Side-chain swaps in a minibinder against a bacterial DUF1349 domain-containing protein

A phenylalanine on a strand near the target's N terminus is the most distinctive residue of this site, with side chains from several strands and a helix of the starting binder gathered around it. The target is a bacterial DUF1349 domain-containing protein, and the binder is a 93-residue minibinder. All structures and binding outcomes here are computational estimates, and none has been measured.

Target sequence: MTDAPFFYKEVEGDFILRAKVSHDFVSTYDACVLLALENEKLWAKACFEYTDLGTHSVVTVMTNERSDDANGVDVDGDEVWLQLSRKDNLFAIHYSLDGKEFKMARLCHLPMQKKIKVGLEAQSPTGDGGSRRFSNVSLELRSLEDIRNGN

Starting binder sequence: MGADTPFEITVPVPNEEDLDLANDIVERVNRVSDPDGDALIDVVENDDGTVSYYFRSLRVALLAFRALVRRGLKAKLHLVDEDGDKWLHEPRR

The central phenylalanine is target Phe7. The binder's fifth strand runs alongside it, pairing backbone to backbone with target Phe6 and Tyr8. Each mutant is built on and compared with the reference, the best design so far. Swapped residues always belong to the binder.

1. The first mutant combines Asp4→Ser, Arg66→Asp and Leu88→Pro. Loop residue Asp4 forms a salt bridge with target Arg133, helical Arg66 forms one with target Asp3, and Leu88 packs against target Tyr8 while pairing with its backbone. The combination is predicted to be advantageous and becomes the reference. Both salt bridges disappear, but Ser4 still touches Arg133, Pro88 keeps the backbone bond, and binder Glu82 gains contact with target Ser135. Proline may stiffen the strand, though no swap is isolated.

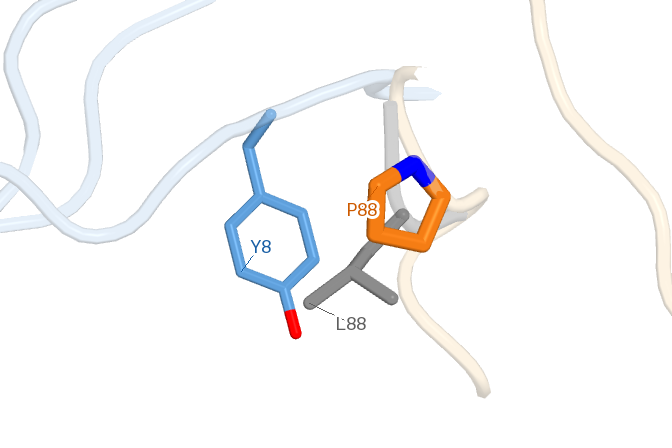
Leu88→Pro beside target Tyr8, with the old side chain gray, the new one orange and target residues blue, as in all close-ups. In every panel, a dashed line is a polar contact in that particular model; some don't hold up in repeat predictions, and the text doesn't count them.

2. Phe7→Tyr, Lys86→Tyr and Trp87→Val come next. Binder Phe7, on the first strand, packs against target Phe7, while Lys86 only grazes target Lys9. Trp87, on the fifth strand, lies against target Phe7, Tyr8, Lys9, Leu17, Gly119, Val137 and Leu139. Predicted affinity is far lower, and no reliable binding mode emerges. Valine probably cannot cover the broad, largely nonpolar patch beneath the indole ring, although the tyrosines may contribute.

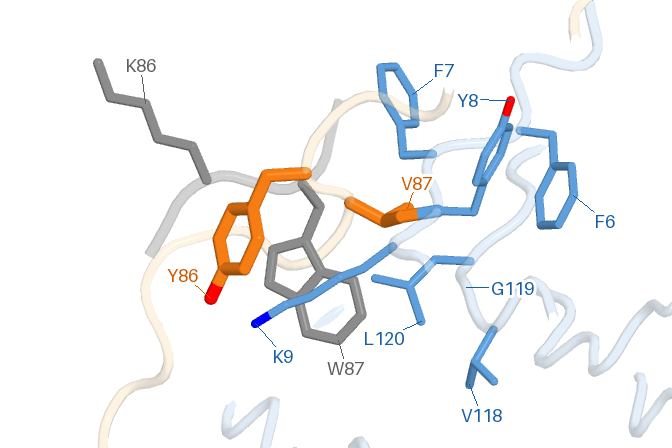
Trp87→Val and Lys86→Tyr, with target Phe6 to Lys9 and Val118 to Leu120.

3. This mutant carries Met1→Leu, Trp87→Ala and Arg92→Ser. Binder Met1 has no lasting target contact, Trp87 covers the patch just described, and Arg92 touches target Met1. The swaps are predicted to be severely damaging, and the binder's placement is uncertain. Loss of the indole is again the likeliest cause, though it is not tested alone.

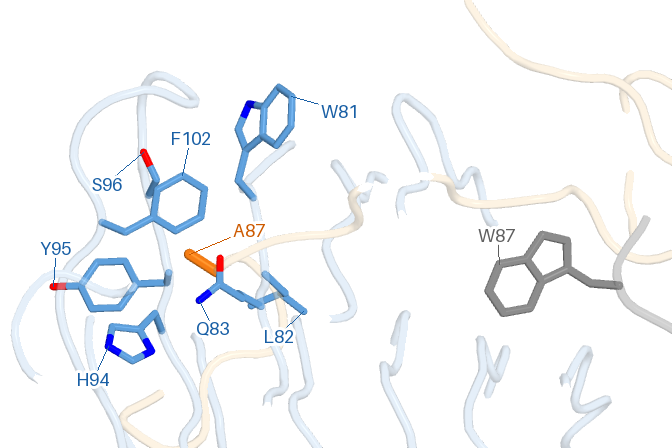
Trp87→Ala, with the mutant overlaid on the reference pose and target Trp81, Gln83, His94, Tyr95 and Phe102 among the residues drawn.

4. Leu58→Asn and Leu62→His alter the second helix, and Glu90→Thr the fifth strand. Both leucines rest on target Pro5, with Leu58 also reaching target Phe7. Glu90 contacts target Phe6 and Tyr8 and forms a salt bridge with target Lys117. The mutant is predicted to destabilize the complex greatly, leaving no dependable pose. Polar groups probably suit these nonpolar rings poorly, and threonine cannot supply the salt bridge.

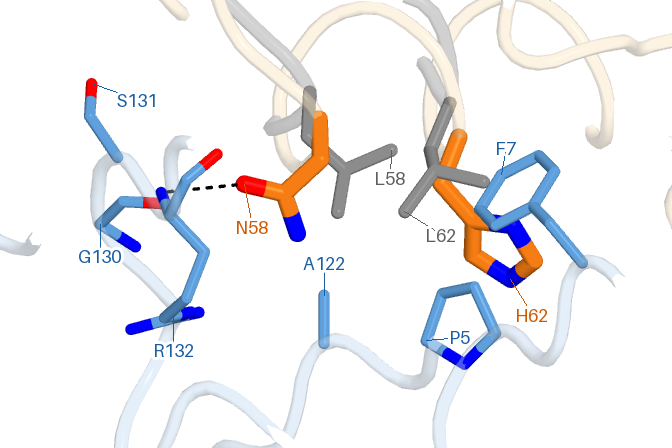
Leu58→Asn and Leu62→His near target Pro5, Phe7, Ala122 and Arg132.

5. Asp66→Arg accompanies Glu82→Asp and Pro88→Tyr. Asp66 makes no persistent target contact, loop residue Glu82 touches target Ser135 and hydrogen-bonds to the backbone of target Asn136, and Pro88 pairs with target Tyr8. Together they are predicted to diminish binding sharply. Arg66 does not recover its salt bridge, and Asp82 only brushes target Asn136 and Val137, perhaps because it is too short. Tyr88 adds packing on Tyr8, without rescuing the mutant.

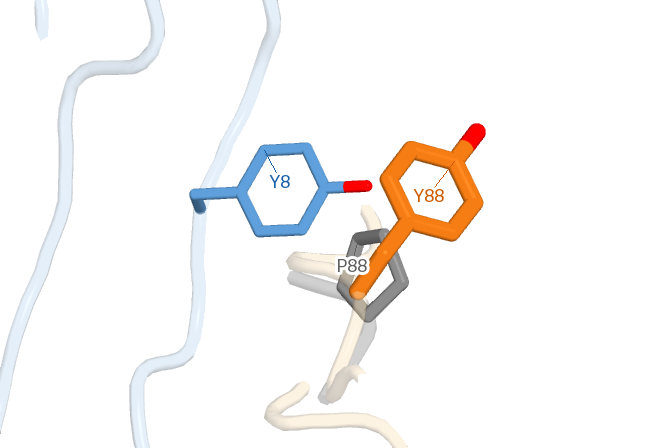
Pro88→Tyr beside target Tyr8.

6. Here the swaps are Ser4→Trp, Leu77→Phe and Pro88→Ile. Ser4 touches target Arg133, Leu77 on the fourth strand packs against target Phe7, and Pro88 pairs with target Tyr8. Predicted affinity is much lower. Trp4 moves to target Phe134, Phe77 stays on Phe7, and Ile88 packs on Tyr8, but binder Leu79 loses target Leu120. The added bulk may disturb neighboring packing.

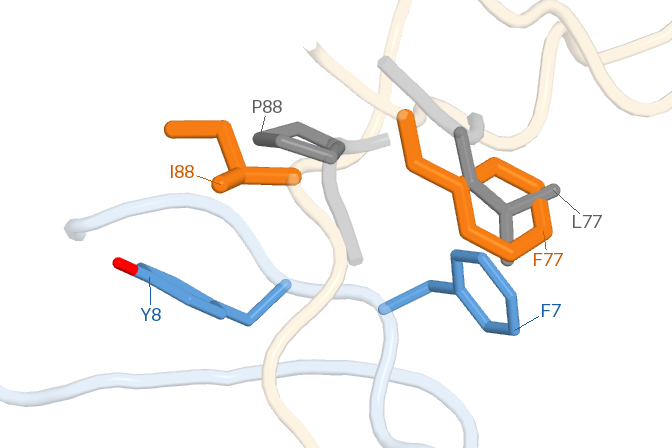
Pro88→Ile and Leu77→Phe with target Phe7 and Tyr8.

7. Asp81→Glu lengthens a fourth-strand side chain that rests against target Val137. This swap alone is predicted to be highly damaging, and no convincing pose is found. Since the charge is unchanged, the extra methylene probably places the carboxylate where it fits less well.

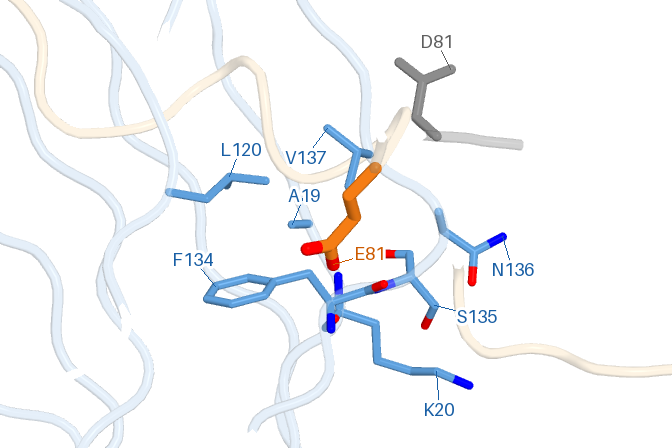
Asp81→Glu, with the mutant overlaid on the reference pose near target Leu120 and Phe134 to Val137.

8. Leu58→Trp, His78→Phe and Glu82→Lys are combined. Leu58 packs on target Pro5 and Phe7, His78 on the fourth strand grazes target Phe7, and Glu82 holds target Ser135 and Asn136. The set is predicted to destabilize the complex strongly, and the binder shifts. Trp58 keeps Pro5 and reaches target Ala122 and Arg132, hydrogen-bonding to the latter's backbone, but leaves Phe7. Phe78 remains marginal, and Lys82 loses the Asn136 bond. Either the larger ring or the charge reversal could be responsible.

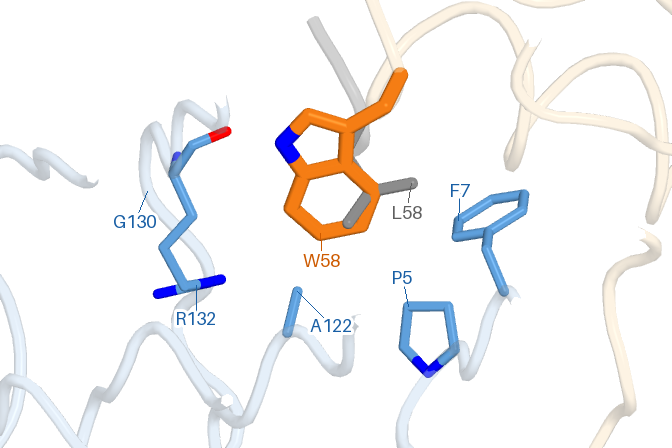
Leu58→Trp with target Pro5, Phe7, Ala122, Gly130 and Arg132.

9. This mutant has Ser4→Asn, Glu82→Ala and Arg92→Glu. The original residues contact target Arg133, the target's Ser135–Asn136 segment and target Met1, respectively. Predicted affinity is substantially lower. Asn4 only skims target Phe134 and Ser135, and Ala82 and Glu92 make no lasting contact. Binder Ala3 gains a backbone bond to Asn136, which apparently cannot replace what is lost.

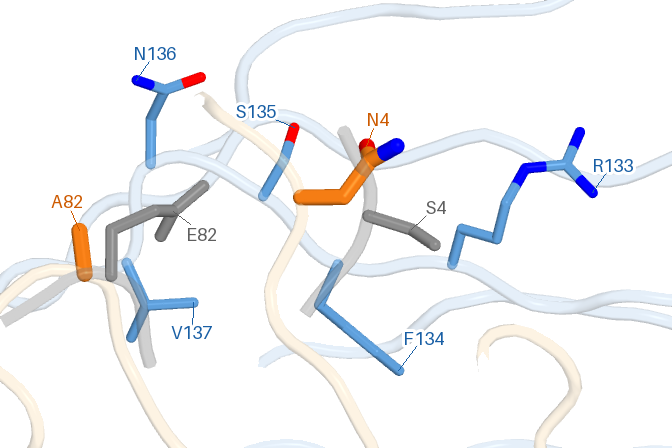
Glu82→Ala and Ser4→Asn along target Arg133 to Val137.

10. Ser4→Gly, Leu62→Ser and Leu77→Trp replace residues touching target Arg133, Pro5 and Phe7, respectively. They are predicted to diminish binding greatly. Gly4 and Ser62 make little or no contact, while Trp77 spans Pro5 and Phe7. Binder Arg59 gains a salt bridge with target Asp128, but binder Leu58 leaves Phe7, Leu79 leaves target Leu120, and Glu82 loses its hydrogen bond. Moving bulk from helix to strand seems to unsettle the surrounding fit.

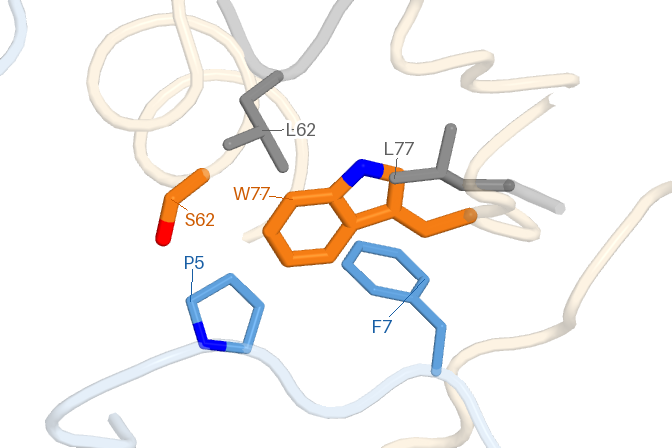
Leu77→Trp and Leu62→Ser with target Pro5 and Phe7.

11. Ser4→Gly is now joined by Thr5→Val and Pro88→Tyr. Ser4 touches target Arg133, loop residue Thr5 hydrogen-bonds to the backbone of target Phe134, and Pro88 pairs with target Tyr8. The mutant is predicted to be very damaging. Gly4 scarcely reaches Phe134, Val5 has no steady partner, and although Tyr88 packs on Tyr8, binder Glu90 loses its backbone bond to target Phe6. A looser loop or weaker strand pairing could explain the result.

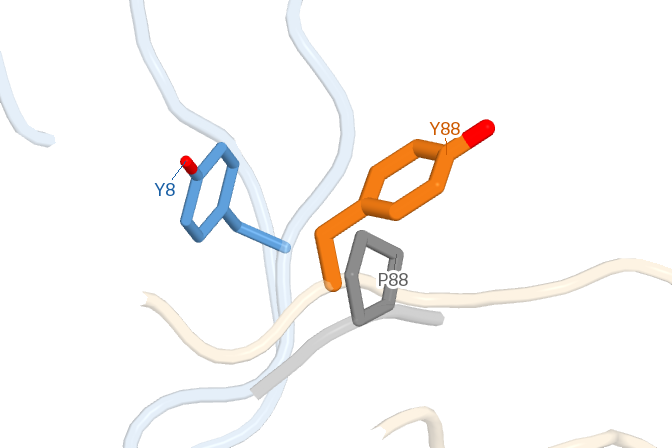
Pro88→Tyr next to target Tyr8.

12. Ala3→Asp, His78→Phe and Pro91→Ala change peripheral positions. Binder Ala3 grazes target Ser135, His78 grazes target Phe7, and Pro91 on the fifth strand has no regular contact. The mutant is predicted to stabilize the complex and becomes the reference. The first two positions stay marginal, but Ala91 touches target Asp3, and binder Arg92 regains a backbone bond to target Ala4 and packing on target Phe6. Removing proline may let the strand's end pair more fully, though the swaps are not separated.

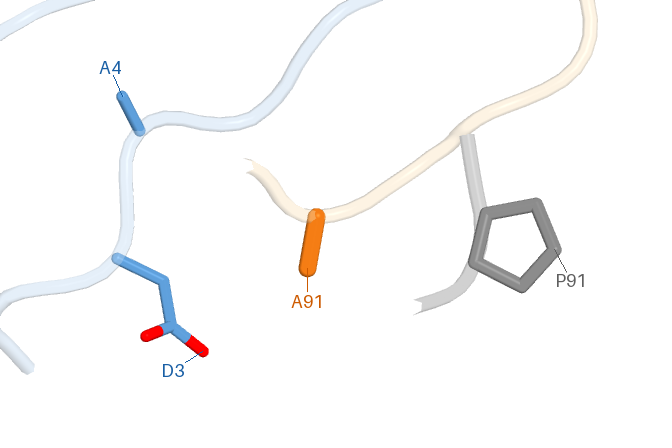
Pro91→Ala near target Asp3 and Ala4, with the earlier binder overlaid on the mutant's pose.

13. Asp66→Thr, Phe78→Leu and Lys86→Ile follow. Asp66 has no steady partner, Phe78 lightly touches target Phe7, and the Lys86 backbone hydrogen-bonds to target Lys9. Predicted affinity is far lower. Ile86 lacks that bond, and binder Leu79 loses target Phe134, while Thr66 and Leu78 remain peripheral. These modest changes do not readily explain so large a drop.

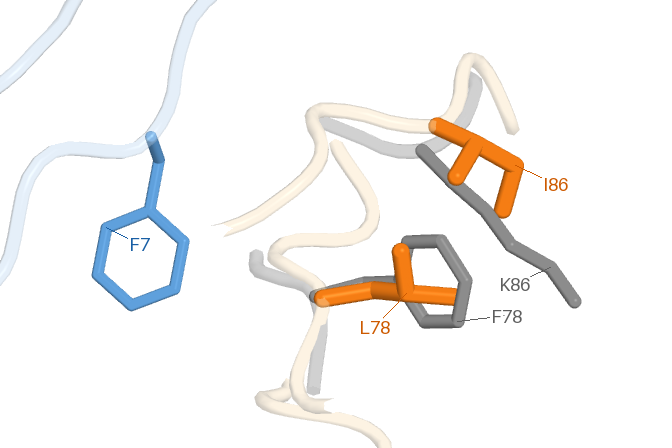
Lys86→Ile and Phe78→Leu, with target Phe7.

14. The next mutant contains Ser4→His, Leu62→Ile and Asp81→Glu. Ser4 touches target Arg133, Leu62 rests on target Pro5, and Asp81 here only brushes target Val137. The swaps are predicted to diminish binding markedly. Each position keeps its contact, and binder Ile62 and Asp66 both gain target Thr2. However, binder Glu82 loses target Ser135 and Asn136, and Leu79 loses target Phe134. As in mutant 7, Glu81 is suspect, perhaps because it displaces the adjoining loop.

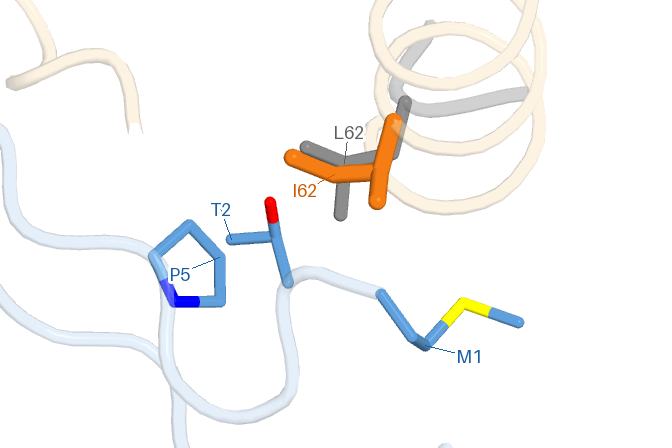
Leu62→Ile with target Met1, Thr2 and Pro5.

15. Thr5→Val, on its own, exchanges a hydroxyl for a methyl group at a residue that hydrogen-bonds to the backbone of target Phe134. It is predicted to boost binding and is kept in the reference. Val5 pairs backbone to backbone with Phe134 and packs against it, and binder Asp81 settles on target Val137. A nonpolar branched side chain appears to suit this spot. The same swap makes no such contacts in mutant 11, so its benefit probably depends on the other residues present.

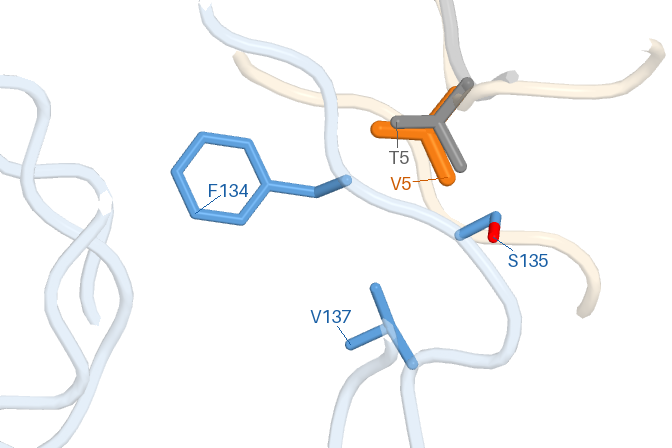
Thr5→Val with target Phe134, Ser135 and Val137.

16. Glu82→Lys reverses the charge of a residue that now packs on target Ser135 and Asn136 and hydrogen-bonds to the backbones of Asn136 and Val137. The swap is predicted to destabilize the complex severely. Lys82 barely reaches Val137, and binder Asp81 loses its packing there. A carboxylate can accept hydrogen bonds from backbone NH groups and lysine's amine cannot, which probably accounts for the loss.

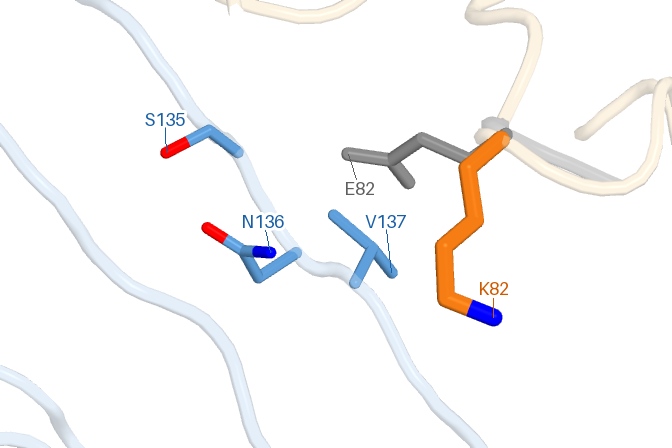
Glu82→Lys beside target Ser135, Asn136 and Val137.

17. Val5→Lys, Phe7→Ile and Lys74→Arg are made together. Val5 holds target Phe134, binder Phe7 meets target Phe7, and loop residue Lys74 has no lasting contact. Predicted affinity is much lower. None of the new residues engages the target steadily, and binder Ser4, Leu58 and Asp81 also lose contacts. Giving up nonpolar packing on both target phenylalanines is the likely cause.

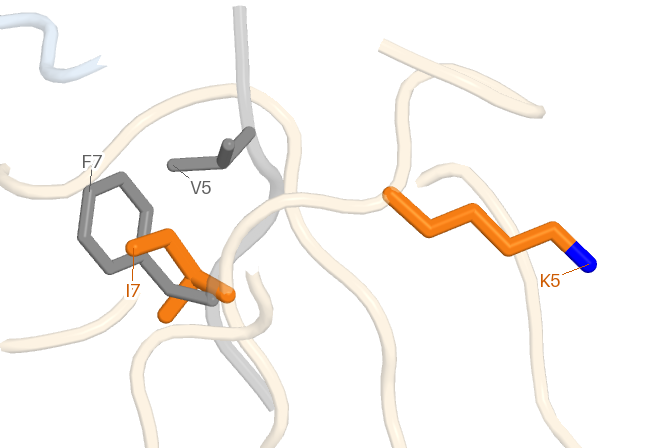
Val5→Lys and Phe7→Ile, with the earlier binder overlaid on the mutant's pose.

18. Glu82→Asn, Glu90→Arg and Ala91→Glu redistribute charge. Glu82 grips target Ser135 to Val137, Glu90 contacts target Phe6 and Tyr8 and forms a salt bridge with target Lys117, and Ala91 grazes target Asp3 and Ala4. The mutant is predicted to be strongly damaging. Asn82 keeps the hydrogen bonds but not the packing, and Arg90 keeps the strand contacts but not the salt bridge. Glu91 makes no steady contact, and binder Arg92 loses its bond to Ala4. Placing like charges near Lys117 and Asp3 may contribute.

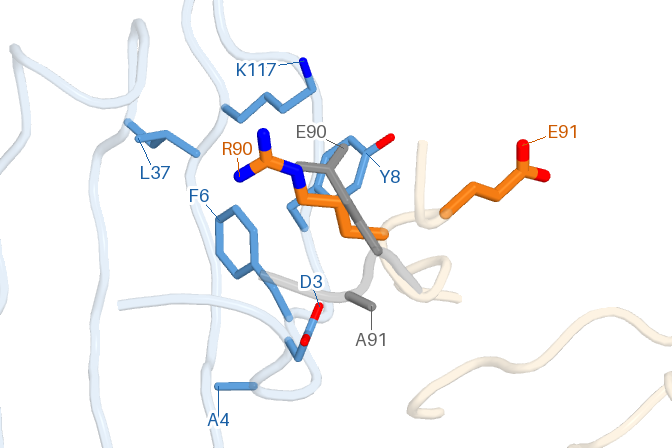
Glu90→Arg and Ala91→Glu with target Asp3, Ala4, Phe6, Tyr8, Leu37 and Lys117.

The best design overall is mutant 15, which carries Ala3→Asp, Asp4→Ser, Thr5→Val, Arg66→Asp, His78→Phe, Leu88→Pro and Pro91→Ala. Its interface is modelled with confidence, and its predicted affinity is far higher than that of the starting binder.

Final binder sequence: MGDSVPFEITVPVPNEEDLDLANDIVERVNRVSDPDGDALIDVVENDDGTVSYYFRSLRVALLAFDALVRRGLKAKLFLVDEDGDKWPHEARR

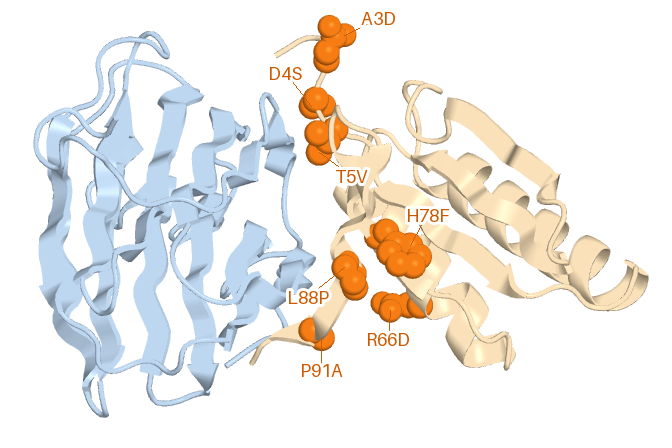
The final complex, with the target pale blue, the binder pale orange and side chains that differ from the start as orange spheres.

The predictions favor a binder that pairs a strand with target Ala4, Phe6 and Tyr8 and surrounds target Pro5 and Phe7 with well-fitted, mostly nonpolar side chains. In the binder, these are Phe7, Leu58, Leu62, Leu77, Leu79 and His89, with the large ring of Trp87 spreading toward target Leu17 and Leu139. Along the pairing strand, the favored set is Pro88, an acidic Glu90 facing target Lys117, a small Ala91, and a basic Arg92 reaching target Glu121. Beside target Phe134 to Val137, the predictions favor a nonpolar Val5, a short Asp81 and a Glu82 long enough both to pack and to accept hydrogen bonds. These three have the clearest support, since each is tested by a single swap.

The predictions disfavor lengthening binder position 81 or making position 82 positive. On the weaker evidence of combined swaps, they also disfavor shrinking Trp87, replacing Pro88, and exchanging the interface leucines for polar or bulky aromatic residues. An extra salt bridge is no guarantee of improvement, as the one between binder Asp85 and target Lys9 returns in many mutants with far lower predicted affinity.